# Reading side-chain swaps in a minibinder for a glutaredoxin domain

The surface this binder covers combines helical patches of charged, polar and aromatic side chains with the target's N-terminus and a loop bearing leucine, phenylalanine and aspartate. It belongs to a glutaredoxin domain-containing protein from Macrostomum lignano. All structures and outcomes here come from computation, with nothing measured in the laboratory.

The target, possibly one domain of the full protein: MTYTQGYVEKKIRHRKVVLFEKSSVPSCKQCRVILESYGLNKDRQGVFETVNIEARTDCSQLEDYLLTKTLFDRREVPHLFVDGRHIGGEFEIKRFHESGELKEIFRKSGITGLA

The starting design, a helical minibinder of 89 residues: DPEIERALARHEAFKRRFRRPSEEYFALYFRAEALSREYYAARGLPAEGQPLYIPPEDRAEFRRLARIEGAFERFQRRTKARLRRLRAQ

A model of the two together, with the target as the first chain:
């Protein structure tokens, strides 16, 4: 187990909803806006955490680990986890939001106060 | 595509079976991380940069769970390769 692997595993266990992101990536902002529409913002710190990996010295290793941990085959952000399960990246977040599935994912995980 | 759907379903079924061993593996890892700080402090060393200290009573189980974690990683790589082929036609 590497330090980077331990860091990722701690983060996905720390909060119900975790978004791995980079500030420089426009799709990460778009996905944050989607999550905010469910009430998942800085006011819900007990439920939701964003993990900005861009400035980390181990950013590349972290992205590589996320590939190993998930079915993704391209290094990209964002990555959404709910209850420690990988939901997906930009495409899946947007698609599940549009279909209503994302709201159901949050509801089934016991998240209350959804918009 | 039914072949893609079957590959994803098989992966989800395997993930469900693997969930408990994976949780046990990381529980042992985080406990060992905490104990390593105490172990190295008693010896005048910082834990950072040192090998993870695993108590003798946990070593066999840690190795067993690490092998299971490795097997899941290999299964996941195979699933990804299969999905890539199916999506390419």
């Amino acid at each position: 187990m590497t330090y980077t692997q331990g860091y990722v595993e701690k983060k996905i266990r720390h909060r119900k909803v975790v978004l791995f992101e980079k500030s420089s990536v426009p799709s990460c902002k778009q996905c944050r806006v989607i999550l905010e529409s469910y009430g998942l913002n800085k006011d819900r710190q007990g439920v939701f955490e964003t993990v900005n990996i861009e400035a980390r010295t181990d950013c590349s290793q972290l992205e590589d680990y996320l590939l190993t941990k998930t079915l993704f085959d391209r290094r990209e952000v964002p990555h959404l986890f709910v209850d420690g399960r990988h939901i997906g990246g930009e495409f899946e977040i947007k698609r599940f939001h549009e279909s209503g599935e994302l709201k159901e994912i949050f509801r089934k995980s016991g998240i209350t106060g959804l918009a | 595509d039914p072949e893609i759907e079957r590959a994803l379903a098989r992966h989800e079924a395997f993930k469900r079976r693997f969930r408990r061993p994976s949780e046990e593996y990381f529980a042992l890892y985080f406990r060992a991380e905490a104990l390593s700080r105490e172990y190295y402090a008693a010896r005048g060393l910082p834990a950072e940069g040192q090998p993870l200290y695993i108590p003798p009573e946990d070593r066999a189980e840690f190795r067993r769970l690490a092998r299971i974690e490795g097997a899941f990683e290999r299964f996941q790589r195979r699933t990804k390769a299969r999905l890539r082929r199916l999506r390419a036609q």

Each variant is made from, and compared with, the best design so far, called the parent sequence.

## 1. Position 30

What happens with glycine in place of Phe30, in the binder's first helix?

Result: The swap is expected to hurt and is dropped. Phe30 rests against the target's Glu9 and Lys10, whose charged tips sit on carbon stems that a ring can cover. Glycine offers no such cover and tends to loosen helices, which may be why no reliable complex emerges.

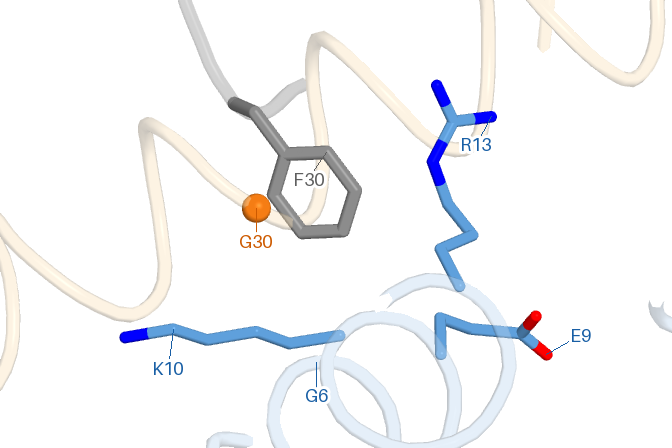
Glycine in place of Phe30 near target Gly6, Glu9, Lys10 and Arg13, with the old residue gray, the new orange and the target's blue. Dashes in these pictures mark polar contacts in a single prediction; only those that persist from model to model count as bonds in the text.

## 2. Position 30 again

How does alanine in place of Phe30 fare?

Result: It comes out far behind the parent sequence in the prediction. Again the binder cannot be placed with confidence. Alanine suits helices, so the lost ring is a likelier common cause than flexibility, though that does not explain why alanine costs more than glycine.

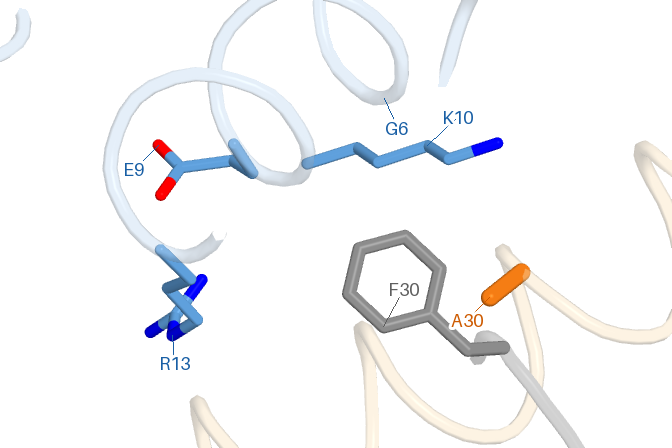
Alanine in place of Phe30, near target Gly6, Glu9, Lys10 and Arg13.

## 3. Positions 23 and 80

What about phenylalanine in place of Glu23 in the first helix, with glutamate in place of Lys80 in the second?

Result: The pair is predicted to be highly damaging and is discarded. Glu23 has no stable partner, while Lys80 hydrogen-bonds to the backbone of target Leu67 and Phe72 and lies against Leu71 and Asp73. Glutamate might repel that aspartate, but with two swaps and an uncertain structure, the blame cannot be assigned.

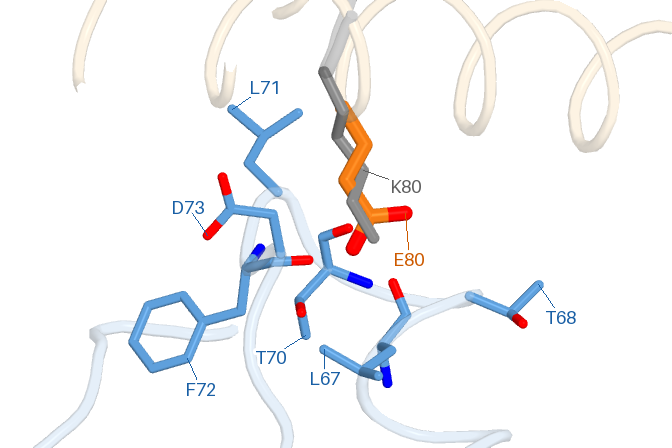
Glutamate in place of Lys80, overlaid on the parent's pose near target Leu67, Leu71, Phe72 and Asp73.

## 4. Position 22

What follows from glycine in place of Ser22, in the first helix?

Result: This variant is less likely to bind, by the model, so serine stays. Ser22 only grazes the target's Arg13, yet without it the binder finds no dependable position. So small a contact explains little; glycine may instead weaken the helix.

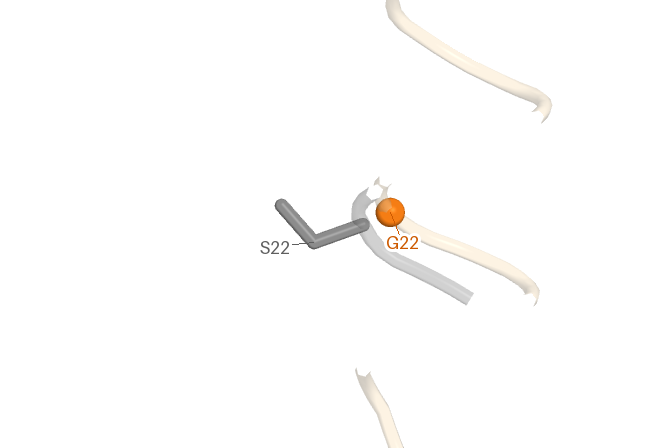
Glycine in place of Ser22, with no target residue near enough to show.

## 5. Positions 26 and 30

How does the first helix take lysine in place of Phe26 and glutamine in place of Phe30?

Result: The combination is predicted to be deleterious, and both rings stay. Phe26 covers target Met1, Glu9 and Arg13, next to Phe30's patch. Flexible polar side chains probably replace this broad surface poorly, although the variant's placement is too uncertain to inspect.

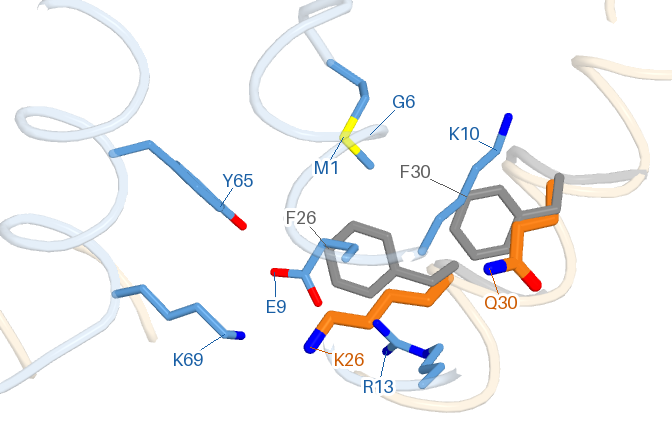
Lysine and glutamine in place of Phe26 and Phe30, overlaid on the parent's pose near target Met1, Glu9, Lys10 and Arg13.

## 6. Positions 38 and 73

What is the effect of alanine in place of Glu38 and serine in place of Glu73, one in each helix?

Result: The swaps are predicted to be neutral and are not carried forward. Neither position keeps a steady hold on the target before or after, so these charges appear dispensable here.

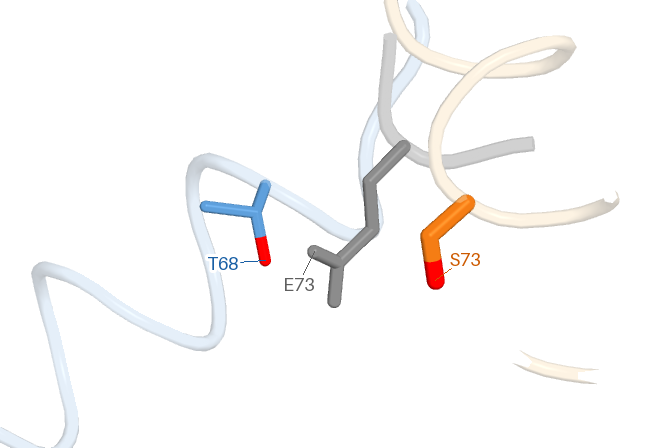
Serine in place of Glu73, near target Thr68.

## 7. Position 29

What does lysine in place of Tyr29 do in the first helix?

Result: It is expected to hurt badly, and tyrosine is retained. Tyr29 leans on the target's Met1, and methionine pairs well with aromatic rings. Lysine trades that flat face for a mobile charge, a plausible reason why no convincing bound arrangement remains.

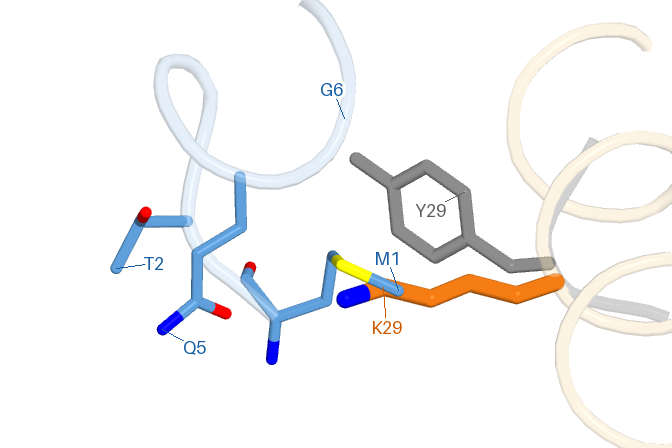
Lysine in place of Tyr29, overlaid on the parent's pose near target Met1, Thr2, Gln5 and Gly6.

## 8. Position 84

How does alanine in place of Arg84, in the second helix, compare?

Result: It is predicted to be tolerated, with no real gain, so the parent sequence stands. The salt bridge to target Asp73 disappears, while another forms between binder Glu23 and target Arg13. One may offset the other, or the original may contribute little, as is common for exposed charge pairs.

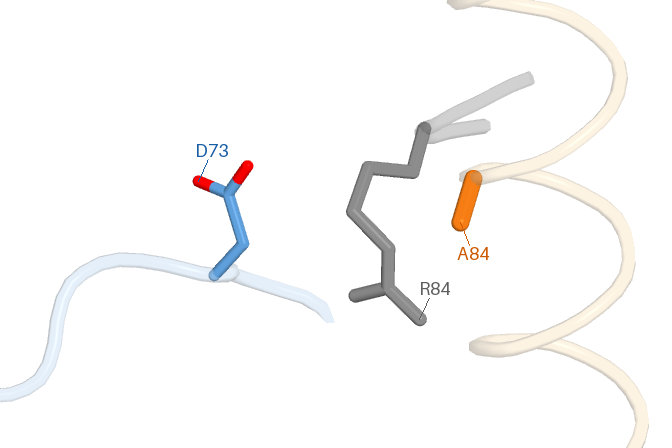
Alanine in place of Arg84, near target Asp73.

## 9. Positions 30 and 84

What comes of tryptophan in place of Phe30, together with tyrosine in place of Arg84?

Result: The variant comes out behind in the prediction and is set aside. It alters both the ring on target Glu9 and Lys10 and the salt-bridge partner of Asp73, and yields no trustworthy complex. Tryptophan may be too bulky, but tyrosine could also contribute, even at a position that accepts alanine.

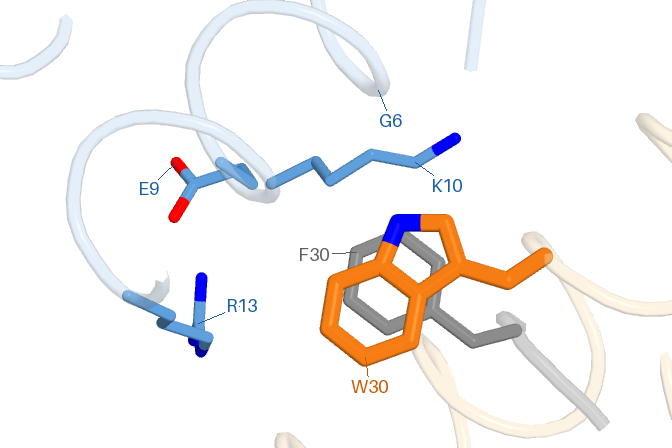
Tryptophan in place of Phe30, near target Gly6, Glu9, Lys10 and Arg13.

## 10. Position 8

What about phenylalanine in place of Leu8, early in the first helix?

Result: The two come out about level in the prediction, and leucine stays. Leu8 merely brushes target Leu71, whereas the ring reaches both Leu71 and Phe72, and binder Gln76 settles against target Lys69. Added contact does not always bring an advantage.

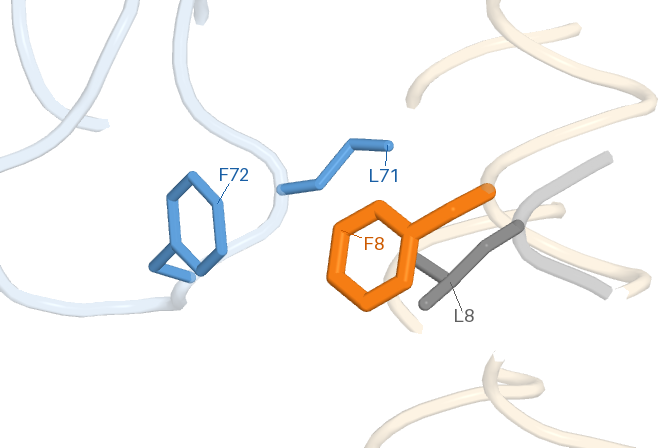
Phenylalanine in place of Leu8, near target Leu71 and Phe72.

## 11. Position 80

What happens with alanine in place of Lys80, in the second helix?

Result: The swap is predicted to be highly advantageous, and this variant becomes the parent sequence. Lysine's backbone hydrogen bonds and its contacts with target Leu71 and Asp73 give way to a methyl group against target Thr68. Elsewhere, binder Leu8 meets target Leu71, binder Glu23 forms a salt bridge with target Arg13, and binder Glu73 hydrogen-bonds to target Gln5.

A small, uncharged residue may let the helices seat better than a long, charged one. That reading also fits the poor showing of the variant with glutamate here.

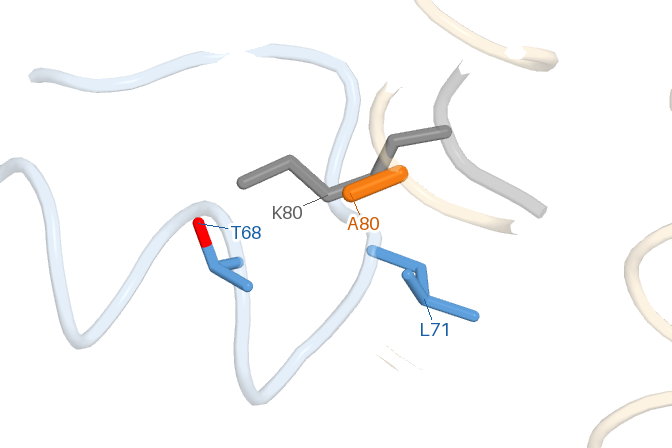
Alanine in place of Lys80 near target Thr68 and Leu71, with the old binder overlaid on the new pose.

## 12. Positions 73 and 77

How does the second helix take phenylalanine in place of Glu73 and serine in place of Arg77?

Result: The pair is expected to help, and both swaps join the parent sequence. Position 73 gives up its hydrogen bond to target Gln5 and lays a ring against Tyr65 and Thr68, while position 77 only skims Thr68 either way.

The binder's Tyr29, Phe30 and Glu69 gain contacts with target Gly6, Arg13 and Gln5, respectively. Binder Gln76 and Ala80 lose their packing against target Thr68, and Gln76 also against Lys69. The new ring is a plausible source of the gain, but it is not tested alone.

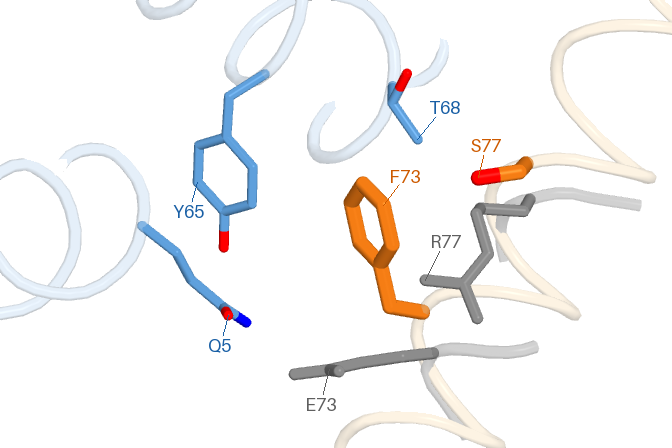
Phenylalanine and serine in place of Glu73 and Arg77, near target Gln5, Tyr65 and Thr68.

## 13. Positions 11 and 87

What follows from methionine in place of His11 and tryptophan in place of Arg87, one in each helix?

Result: This variant is far less likely to bind, by the model, and is dropped. Methionine touches target Leu71 as histidine does. Tryptophan lies against target Phe72 and Asp73 but loses arginine's hydrogen bonds to the backbone of Leu71 and Phe72, along with a positive charge beside Asp73. Those losses may explain the decline, though methionine could share the blame.

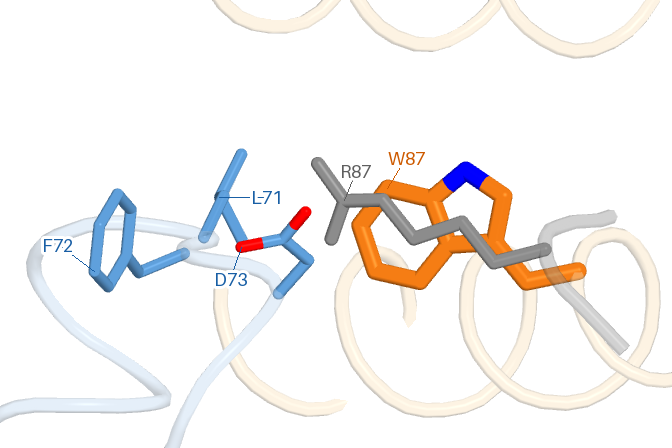
Tryptophan in place of Arg87, near target Leu71, Phe72 and Asp73.

## 14. Position 26

What does tyrosine in place of Phe26 do in the first helix?

Result: It is predicted to be neutral, so phenylalanine remains. Both rings cover target Glu9 and Arg13, with phenylalanine also reaching Gln5 in this parent and tyrosine reaching Met1. Binder Glu69 loses its hydrogen bond to target Gln5 at no evident cost. The shared ring seems to be what counts.

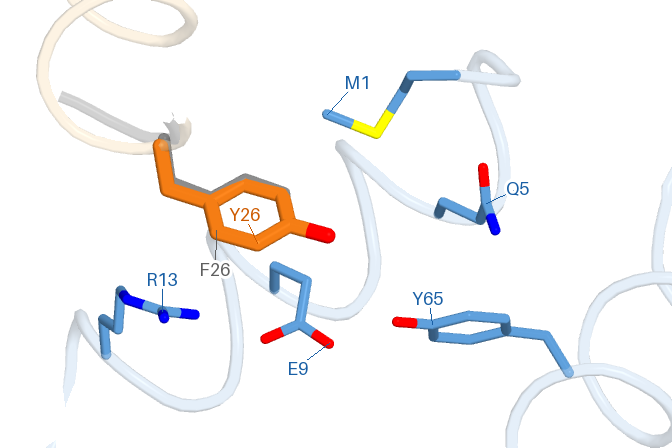
Tyrosine in place of Phe26, near target Met1, Gln5, Glu9 and Arg13.

## 15. Positions 14 and 32

What is the effect of valine in place of Phe14 and leucine in place of Ala32, both in the first helix?

Result: The pair is predicted to be beneficial and enters the parent sequence. Neither position makes lasting contact with the target before or after, so the interface offers no explanation. A change in the binder's own packing is one possibility.

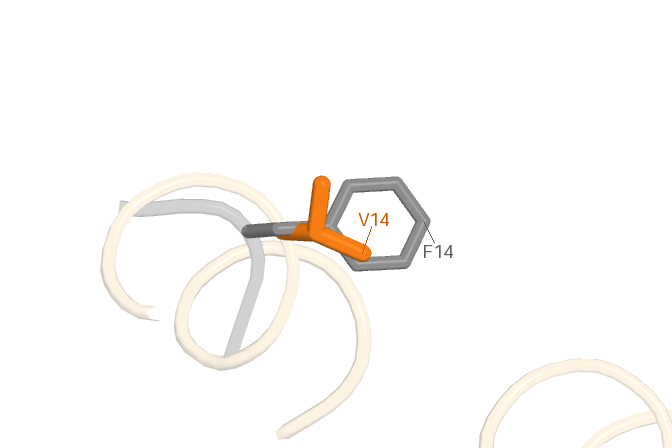
Valine in place of Phe14, with no target residue near enough to show.

## 16. Positions 17 and 73

How do alanine in place of Arg17 and glutamate in place of Phe73 fare together?

Result: They come out behind in the prediction, and neither is kept. Position 17, in the first helix, has no regular target partner in either form. Binder Glu73 regains its hydrogen bond to target Gln5, but the ring's contact with Tyr65 and Thr68 is gone. Binder Gln76 again rests on target Thr68 and Lys69, while binder Tyr29 and Phe30 lose target Gly6 and Arg13. This strengthens the case for a ring at position 73, although the second swap leaves some doubt.

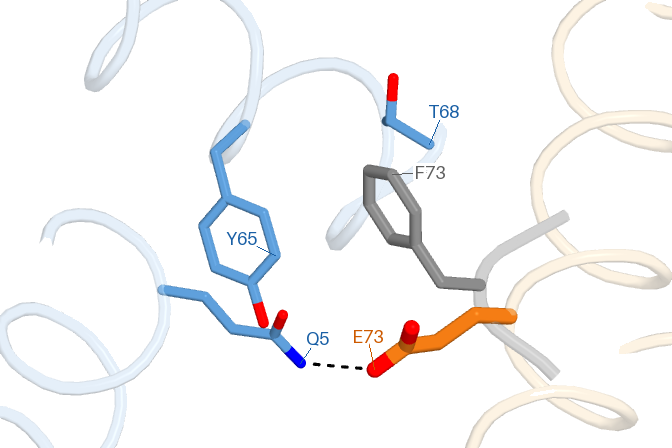
Glutamate in place of Phe73, near target Gln5, Tyr65 and Thr68.

## What this target wants from a binder

The best design overall is variant 15: DPEIERALARHEAVKRRFRRPSEEYFALYFRLEALSREYYAARGLPAEGQPLYIPPEDRAEFRRLARIEGAFFRFQSRTAARLRRLRAQ

It carries Val14, Leu32, Phe73, Ser77 and Ala80, and comes out far ahead of the start in the prediction, with a confidently modelled interface.

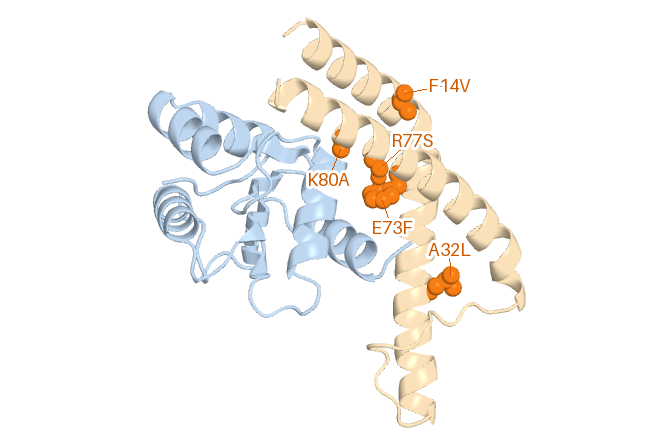
The whole final complex, with the target pale blue, the binder pale orange and the side chains that differ from the start as orange spheres.

On the binder's first helix, the predictions favor aromatic residues at positions 26, 29 and 30, covering target Gly6, Glu9, Lys10 and Arg13. Position 26 accepts phenylalanine or tyrosine, while phenylalanine fares best at 30. Binder Glu23 and Glu33 flank these rings with salt bridges to target Arg13 and Lys10.

On the second helix, they favor a small, uncharged alanine at 80. Paired swaps also point, less firmly, to phenylalanine at 73 against target Tyr65 and Thr68, and to arginine at 87 for hydrogen bonds to the target's loop backbone. In that loop, Leu71 is surrounded by binder Leu8, His11, Thr79 and Leu83.

The predictions argue against stripping the first helix of its interface rings, putting glycine at 22, or placing a long, charged side chain at 80. They also disfavor combining methionine at 11 with tryptophan at 87.